Substitutions in a minibinder against an Actinomycetospora protein

The target is the ferric siderophore reductase C-terminal domain-containing protein from Actinomycetospora.

Target sequence, possibly a single domain: MEPITAAEALVDVDTLGGFFVLAIGPVEGADPSWRPLGEFAGDVLDARIDAIAEQLGATRRVAGSLLGLSVSARVTGLVLGAAALHGLVPRLHDRLHWRPWAGGPAPLWLGEPEALAPDDGLGATAAAEIDRTLAPVLGAIRAQASVSDQVLRGNVASSVGGALRMILTDRPATGARALEVARSVVGNPPWEGLGEFGPEPAHPTGVGFRRRTCCLFYQVPGGGTCADCVLAS

Starting minibinder sequence: MSEYEEKVERMIADMKKFLEHVKKNGTYTVEVLFFMYEMYMEIKALLKENPDDERGKEALKLFKEFMSLVGGGFFEYVLLNR

This is the structural model for those sequences.
């Protein structure tokens, strides 16, 4: 039996909606506005951070943390979705594109989907691909919004937890693999020590995640703590 | 359907999915809250450009319902001041 292609896997991941949405295929490549995700920096990044800060009544540092969480949720969603649903890790780090947008979730595009060889196992391969894909944009946020590396990496770990719980809810038959991959990702460099999965009886999936660092959301006017927050009682 | 209409319809479908997810799970995360905020802010911008678009009003209704479930003053601040 032939294995599912990376393109087929990501089409299925896209049907989860939300974080998992991705434009796929070469037709989008004709639009010159698409840029590699690693180039999301400079004035365009500053403008986005400023807009978020203004609209939420928050500092640039808080806005930067939230933007980093948003981008992280997109990348971890694609990686964890493909791994959980289909047992493969898509090559994103030099293939994923974004383009300027008016204020919604960032548009993402992947022209020629390709699967990575899982040399060290599915989870380790996923952890490394998340890192390679996010490192440039998180580095830019760190520099331009003064968000600590620990907050930014904690946001990535939390987004793995978020993606896992959505997958468990929407595709429960993949739950064992989804949990195994998610635990492996947060157990591999550079995500080690940023949080833990554990039982959460109040959640219908039974799975919770407790991060070690704050995402800074509590500093937004009217903000509270989230399910993963280190500050939650 | 135009690119504008497809984008709005997709965002509304995603908002419904997040609302259903919170209803089913009884909890939420900051990335869900922030994604909902991003969708609402884009639809709010579309309402300024297309004030008669009923889908923009539907999105606002979904956002308000989501806010009532999560109980956070964060989204009320966004609604009242933006």
């Amino acid at each position: 039996m032939e294995p599912i292609t990376a393109a087929e896997a990501l089409v299925d991941v896209d049907t989860l909606g939300g974080f998992f949405v991705l434009a796929i295929g070469p037709v989008e490549g004709a639009d010159p506005s698409w840029r590699p995700l690693g180039e999301f920096a400079g004035d365009v990044l500053d403008a986005r951070i400023d807009a978020i800060a203004e609209q939420l009544g928050a500092t640039r540092r808080v806005a930067g943390s939230l933007l980093g969480l948003s981008v992280s949720a997109r990348v971890t969603g694609l990686v964890l979705g493909a791994a959980a649903l289909h047992g493969l890790v898509p090559r994103l780090h030099d293939r994923l594109h974004w383009r300027p947008w008016a204020g919604g979730p960032a548009p993402l595009w992947l022209g020629e989907p390709e699967a990575l060889a899982p040399d060290d196992g599915l989870g380790a391969t996923a952890a490394a691909e998340i890192d390679r894909t996010l490192a440039p944009v998180l580095g830019a946020i760190r520099a331009q919004a003064s968000v600590s590396d620990q907050v930014l990496r904690g946001n990535v770990a939390s987004s793995v937890g978020g993606a896992l719980r959505m997958i468990l809810t929407d595709r429960p038959a993949t739950g064992a693999r989804a949990l195994e991959v998610a635990r492996s990702v947060v157990g591999n460099p550079p995500w080690e020590g940023l949080g833990e999965f554990g039982p959460e009886p109040a959640h219908p999936t039974g799975v919770g995640f407790r991060r070690r660092t704050c995402c800074l959301f509590y500093q937004v006017p009217g903000g509270g703590t989230c399910a993963d927050c280190v500050l939650a009682s | 359907m135009s690119e504008y209409e497809e984008k709005v319809e997709r965002m509304i479908a995603d908002m419904k999915k997040f609302l259903e997810h919170v209803k089913k799970n009884g909890t939420y995360t900051v990335e869900v809250l922030f994604f909902m905020y991003e969708m609402y802010m884009e639809i709010k911008a579309l309402l300024k450009e297309n004030p008669d678009d009923e889908r923009g009003k539907e999105a606002l209704k979904l956002f308000k319902e989501f806010m009532s479930l999560v109980g956070g003053g964060f989204f009320e601040y966004v609604l009242l001041n933006r």

All structures and outcomes here are computed rather than measured, and real binding may differ.

1. In this binder, Glu38Phe + Gly73Lys is predicted to reduce binding sharply. In the starting design, Glu38 on helix 2 hydrogen-bonds to target Ser70 and rests against target Gly104 and Pro105, while Gly73 on helix 4 only grazes target Gly222. Phenylalanine cannot make that hydrogen bond, and lysine adds bulk where there was no side chain. Either could be responsible, but the variant cannot be placed reliably on the target, so its contacts are unknown. The starting design is retained.

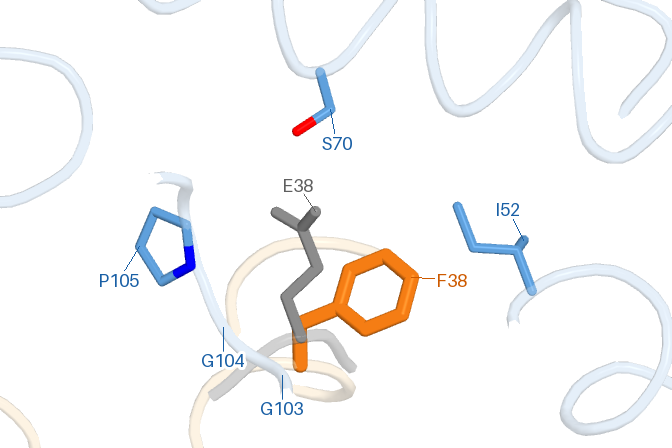
Glu38Phe is shown near target Ser70, Gly104 and Pro105, with the old side chain gray, the new one orange and target residues blue. Each close-up shows one of several predicted models, with close polar atoms joined by dashes; a bond that most other predictions lack is treated as absent in the text.

2. When Glu31Leu + Tyr37Lys is introduced into the starting design, predicted binding declines steeply. On helix 2, Leu31 keeps the glutamate's contacts with target Phe19 and Leu69 and adds target Ser70. Lys37, however, scarcely reaches target Gln55, whereas the tyrosine hydrogen-bonds to it and also covers target Leu56. The binder shifts, bringing its Lys24 to target Asp170 but separating its Arg10 from target Asp14. Loss of the ring is a plausible cause, although neither substitution is tested alone.

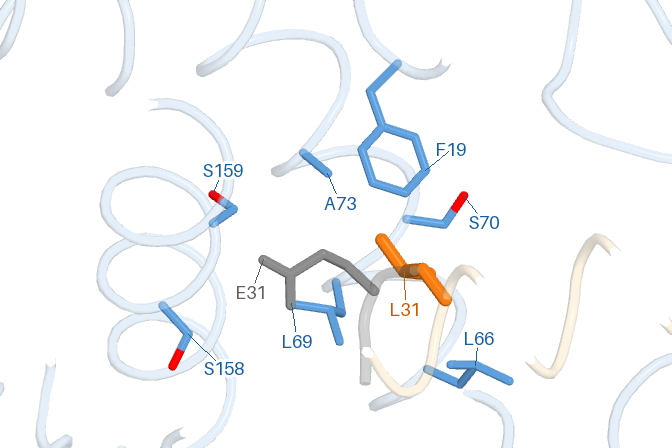
Glu31Leu is shown among target Phe19, Leu69, Ser70 and Ala73.

3. Should Asp14Met + Glu38Ser be adopted, the target is expected to be held far more weakly. The binder's Asp14, on helix 1, hydrogen-bonds to the backbone of target Gly18; methionine gives this up and lies against target Pro105. Ser38 bonds to the backbone of target Gly104 but seems too short to reach target Ser70. Binder Arg10 again loses its salt bridge with target Asp14. The new contacts apparently fail to compensate for these polar links.

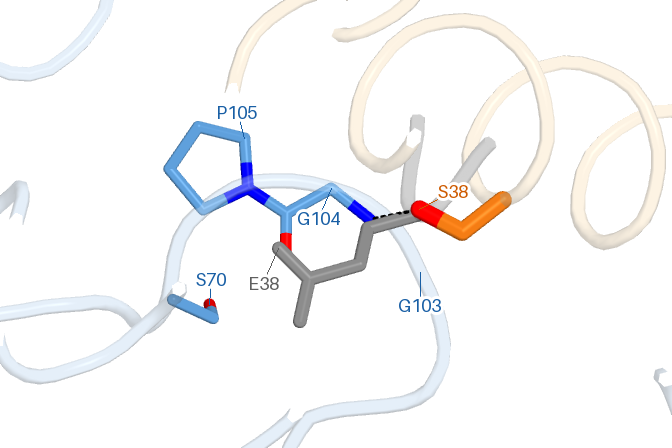
Glu38Ser is shown with target Ser70 and the target loop from Gly103 to Pro105.

4. In this binder, Phe18Met + Tyr37Arg greatly reduces computed binding. Phe18 on helix 1 normally lies against target Phe19 and Met166, and Tyr37 against target Gln55 and Leu56. Both rings give way to flexible chains, one of them charged. No dependable binding arrangement emerges, so the value of these flat aromatic surfaces can only be inferred from their original contacts.

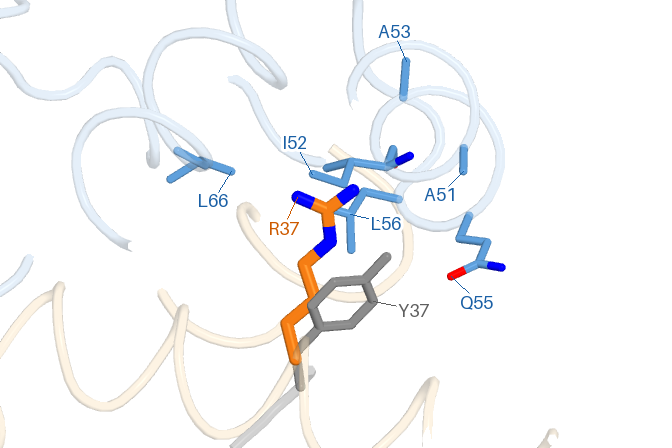
Tyr37Arg, superimposed on the earlier design's pose, is shown near target Ile52, Gln55 and Leu56.

5. When Arg10Asn + Glu38Tyr enters the starting design, modelled binding falls markedly. Arg10 on helix 1 forms a salt bridge with target Asp14, bonds to its backbone and touches target Val21. Asparagine is shorter and neutral, while tyrosine puts a bulky ring at position 38, where glutamate fits between target Ser70 and Gly104. Both changes may be costly, but the variant's placement is too uncertain to tell.

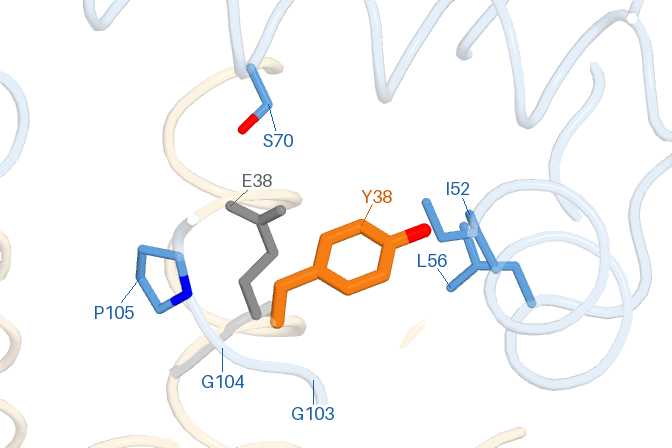
Glu38Tyr, overlaid on the earlier design's pose, is shown with target Ser70, Gly104 and Pro105.

6. Should Thr29Met + Leu33Phe be adopted, the predicted hold on the target will be much weaker. Thr29, in the loop before helix 2, only brushes target Arg165, Cys226 and Asp228, and Leu33 sits against target Phe217. Both replacements are larger and might crowd this region, though the model offers no trustworthy complex in which to check. The starting design remains the best so far.

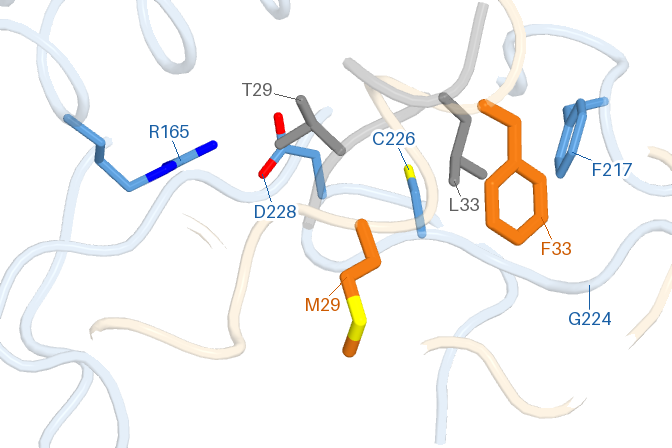
Thr29Met + Leu33Phe, placed on the earlier design's pose, is shown near target Arg165, Phe217 and Cys226.

7. In this binder, Ala13Arg + Thr27Asp boosts predicted binding. Ala13 on helix 1 has no lasting contact, whereas arginine reaches target Asp14 to form a salt bridge. In the following loop, Thr27 merely skims target His203; aspartate hydrogen-bonds to it and pairs with target Arg165. Binder Arg10 and Lys17 lose hydrogen bonds to the target backbone, but matching the target's charges appears to outweigh this. Both substitutions are carried forward, their separate contributions unknown.

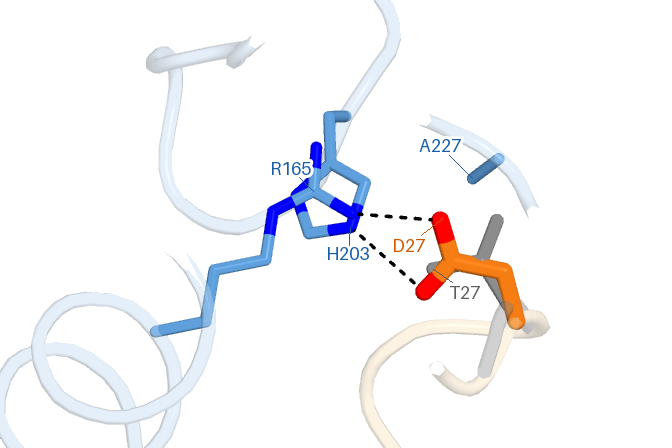
Thr27Asp is shown with target Arg165, His203 and Ala227.

8. When Phe34Leu + Phe74Tyr is introduced into the best design so far, predicted binding drops sharply. Phe34 on helix 2 spans target Ile52, Leu66 and Ser70, of which leucine keeps only Leu66. Phe74 on helix 4 occupies a hydrophobic patch formed by target Leu56, Phe217 and Val220. Tyrosine lies instead against target Pro221 and Gly222, perhaps because its hydroxyl is costly to bury. Binder Phe75 takes over part of the patch, evidently without making up for the combined losses.

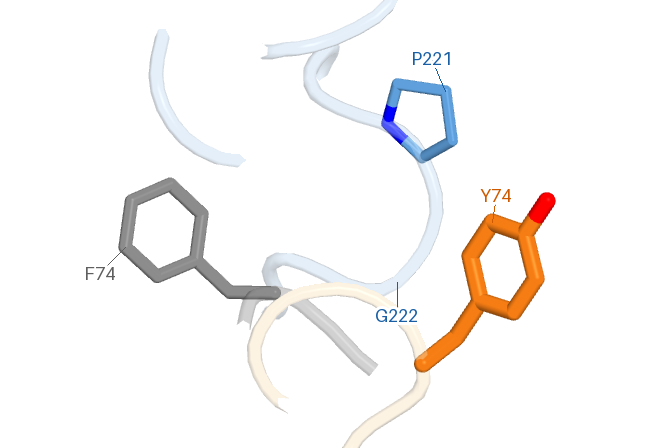
Phe74Tyr is shown near target Pro221 and Gly222, with the old binder superimposed on the new pose.

9. Should Leu33Gln + Glu38Met be adopted, the target is predicted to be held more weakly. Polar Gln33 largely loses the leucine's contact with target Phe217. Met38 still lies along target Gly104 and Pro105, but lacks the glutamate's hydrogen bond to target Ser70 and the salt bridge it now makes with target Arg48. Together with the earlier variants, this suggests that position 38 benefits from both glutamate's reach and its carboxylate, although a second substitution complicates each comparison.

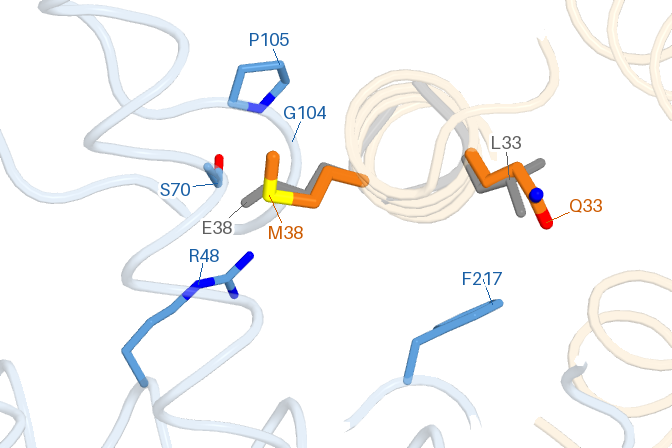
Leu33Gln + Glu38Met is shown with target Arg48, Ser70, Pro105 and Phe217.

10. In this binder, Asp14Asn + Val30Pro leaves computed binding about the same. Asn14 exchanges the hydrogen bond to target Gly18 for contact with target Val21. Pro30 keeps the valine's contacts with target Cys215 and Phe217, but not those with target Leu69 and Cys226. It sits at the start of helix 2, where proline is commonly tolerated. New contacts along helix 1, including a bond from binder Lys17 to the backbone of target Thr15, may offset the losses. Neither substitution is kept.

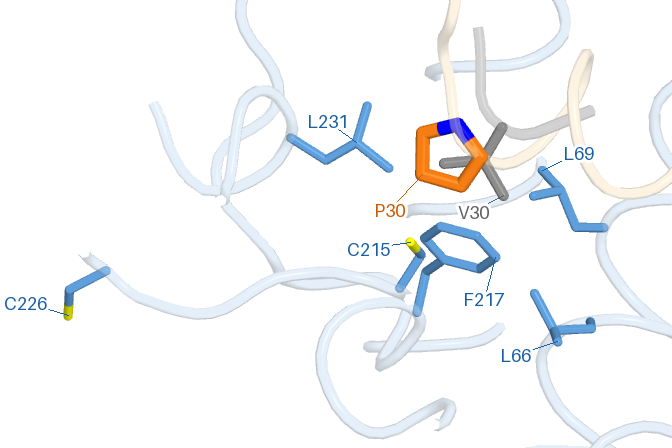
Val30Pro is shown among target Leu69, Cys215, Phe217 and Cys226.

11. When His21Tyr + Val32Met is introduced into the best design so far, predicted binding improves. His21 on helix 1 touches target Met166 alone, while the larger tyrosine also covers target Arg165 and Thr169. Met32 on helix 2 preserves the valine's contact with target Phe19 and extends to target Met166. The new side chains thus converge on one target helix, and fuller burial of its surface probably explains the gain. Both are carried forward.

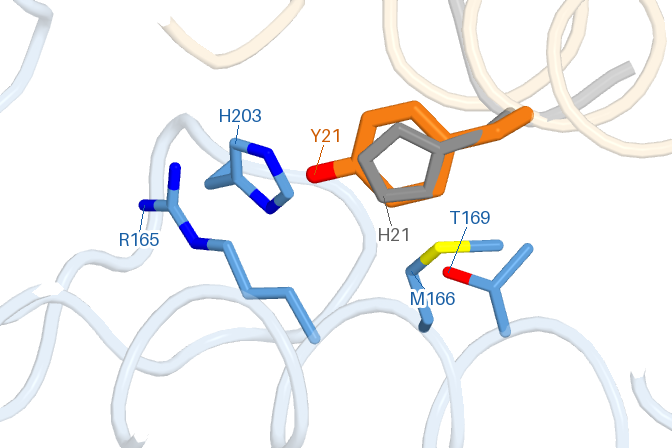
His21Tyr is shown with target Arg165, Met166 and Thr169.

12. Should Glu31His + Ser68Arg be adopted, the target is expected to be held about as tightly. His31 retains the contacts with target Phe19, Leu69 and Ala73 and adds hydrogen bonds to target Ser158 and Ser159. Position 68, on helix 3, has no persistent contact before or after. The added bonds bring no evident advantage, possibly because they only repay the cost of removing water from polar groups. The pair is not retained.

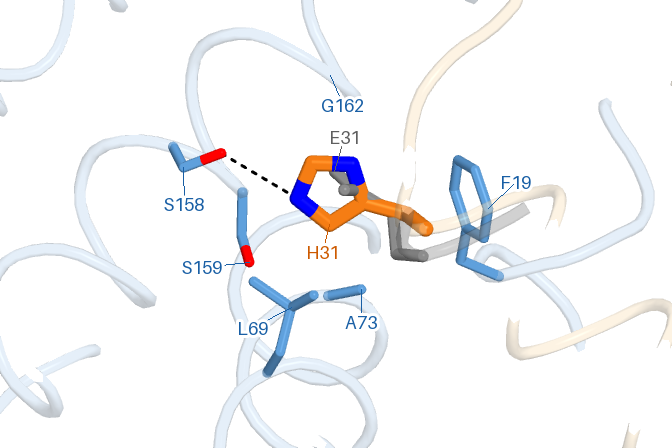
Glu31His is shown among target Phe19, Leu69, Ser158 and Ser159.

13. In this binder, Tyr21Glu + Val78Ala reduces predicted binding. Glu21 touches target Met166 but leaves target Arg165 and Thr169, and binder Met32 also loses contact with target Met166. Position 78 on helix 4 stays at the fringe of target Gln55 and Leu56 with either side chain. Removal of the tyrosine is therefore the likelier cause, and glutamate forms no compensating salt bridge with the nearby arginine.

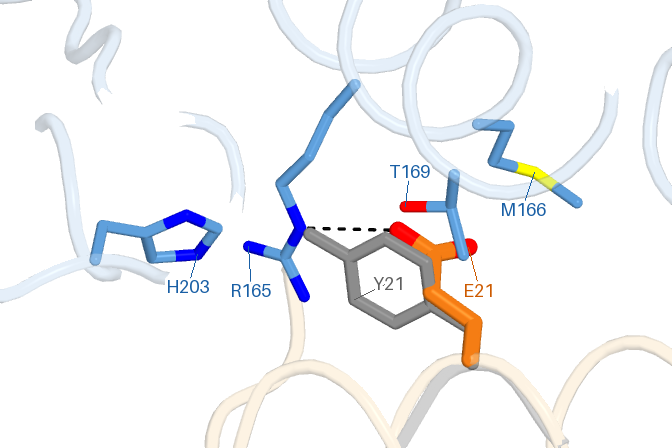
Tyr21Glu is shown beside target Arg165, Met166 and Thr169.

14. When Asp14Glu + Phe35Thr is introduced into the best design so far, modelled binding declines. Binder Glu14 gains a salt bridge with target Arg74 but loses the hydrogen bond to target Gly18. On helix 2, Phe35 fills the space among target Gly18, Phe19, Arg74 and Pro105, a site the small threonine hardly reaches. Binder Glu3 and Glu6 also approach target Asp31 and Glu28, respectively. Lost packing and charge repulsion may together outweigh the new bridge.

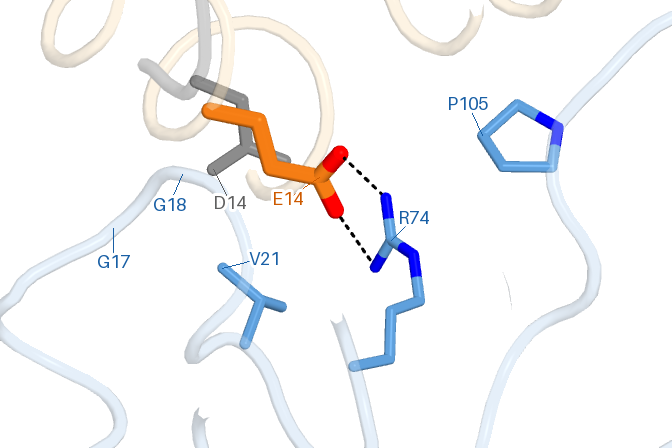
The binder's Asp14Glu is shown with target Gly18, Val21 and Arg74.

15. Should Lys17Met + Tyr21Glu be adopted, the predicted hold on the target will weaken. Lys17 on helix 1 lies against target Leu16 and pairs with target Asp170; neutral methionine turns to target Gly17 and Met166. Glu21 reaches target Met166 and Thr169 this time, but again misses target Arg165. A second setback involving Tyr21Glu supports a preference for the ring, though the lost salt bridge may also contribute.

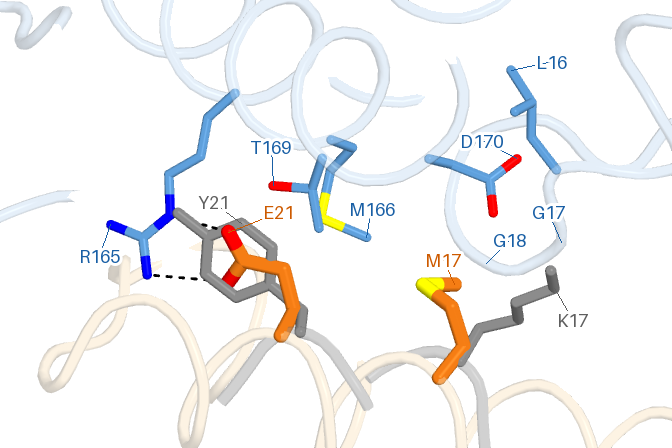
Lys17Met + Tyr21Glu is shown with target Leu16, Arg165, Met166 and Asp170.

16. In this binder, Glu42Leu + Tyr77Glu does not appreciably alter predicted binding. Leu42 on helix 2 keeps contact with target Gly104 and adds target Gly103. On helix 4, Glu77 trades the tyrosine's packing against target Leu56, Gly57 and Pro221 for a hydrogen bond to the backbone of target Gly222. Elsewhere, binder Arg13 loses its salt bridge while binder Met11 meets target Pro105. Gains and losses seem to balance, and the variant is set aside.

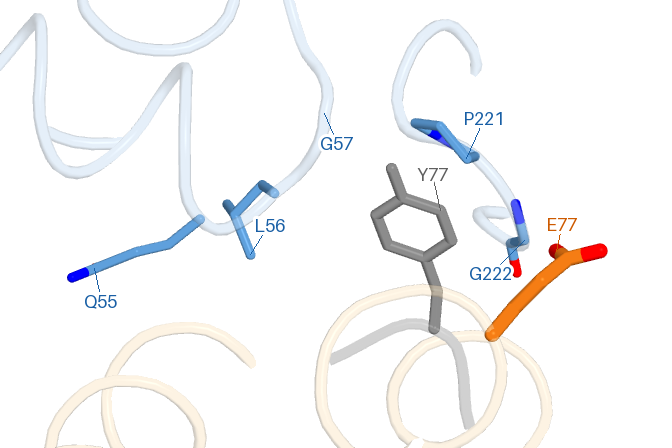
Tyr77Glu is shown with target Leu56, Gly57, Pro221 and Gly222.

17. When Met39Tyr + Gly73Thr is introduced into the best design so far, computed binding holds roughly steady. Tyr39 on helix 2 rests on target Pro105 as methionine does, so the ring finds no new partner. Thr73 makes firmer contact with target Gly222, while binder Phe35 loses touch with target Gly18. Both substitutions appear to be tolerated, but neither is carried forward.

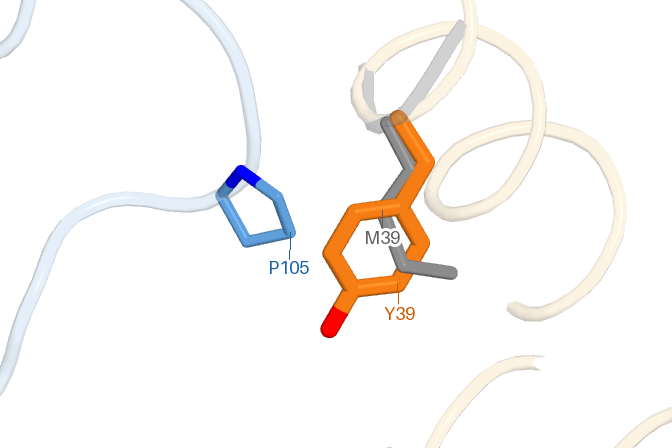
Met39Tyr is shown beside target Pro105.

18. Should Ala45Ile + Arg82Asn be adopted, the target is predicted to be held more tightly. In the best design so far, neither original residue has a lasting contact. Ile45 extends the hydrophobic surface of helix 2 to target Ala102, and the C-terminal Asn82 settles against target Gln55 and hydrogen-bonds to its backbone. Binder Phe34 also gains contact with target Leu56. The pair probably helps by widening the interface, and both substitutions are kept.

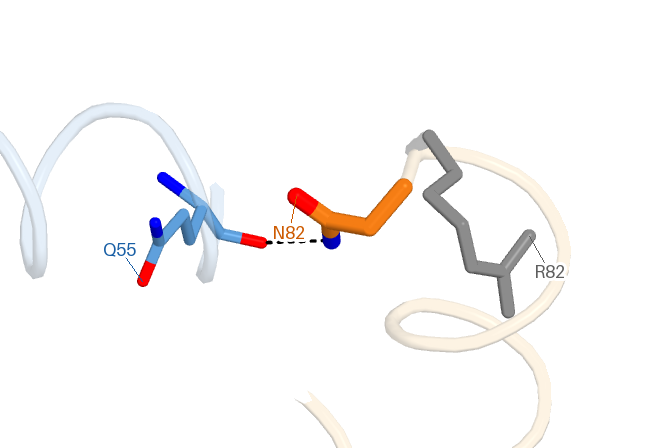
Arg82Asn is shown beside target Gln55.

The best design overall carries Ala13Arg + His21Tyr + Thr27Asp + Val32Met + Ala45Ile + Arg82Asn. It is predicted to bind far better than the starting design, and its interface is modelled with confidence.

Final minibinder sequence: MSEYEEKVERMIRDMKKFLEYVKKNGDYTVEMLFFMYEMYMEIKILLKENPDDERGKEALKLFKEFMSLVGGGFFEYVLLNN

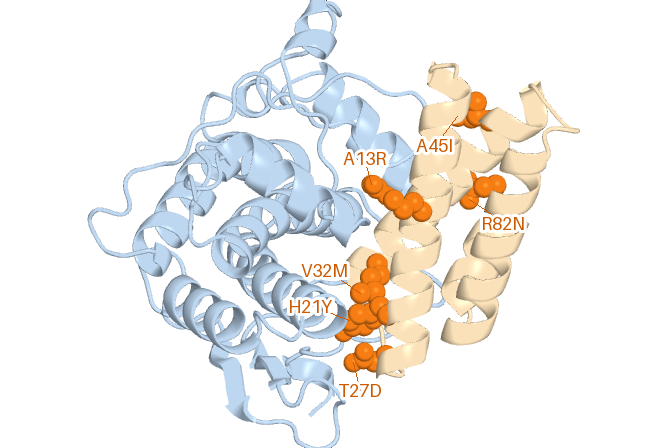
The final complex is shown with the target pale blue, the binder pale orange and the side chains that differ from the start as orange spheres.

Against this target, the predictions favor a largely hydrophobic interface centered on binder helix 2. Binder Phe34 and Tyr37 cover the region around target Leu56, Phe18 and Phe35 meet target Phe19, and Leu33 and Phe74 meet target Phe217. A broad ring at position 21 and a long nonpolar chain at 32 suit the surface around target Met166.

The favored polar residues complement their surroundings: glutamate at 38 near target Arg48 and Gly104, aspartate at 27 beside target Arg165, arginines at 10 and 13 facing target Asp14, and lysine at 17 facing target Asp170. Isoleucine at 45 and asparagine at 82 extend the contact area, while positions 30, 39, 42, 68 and 77 appear to allow some variation.

Because substitutions come in pairs, preferences at single positions remain inferences. With that reservation, the predictions argue against replacing Glu38, exchanging the central aromatic rings for smaller or charged side chains, and adding polar groups at positions 33 and 74 beside target Phe217.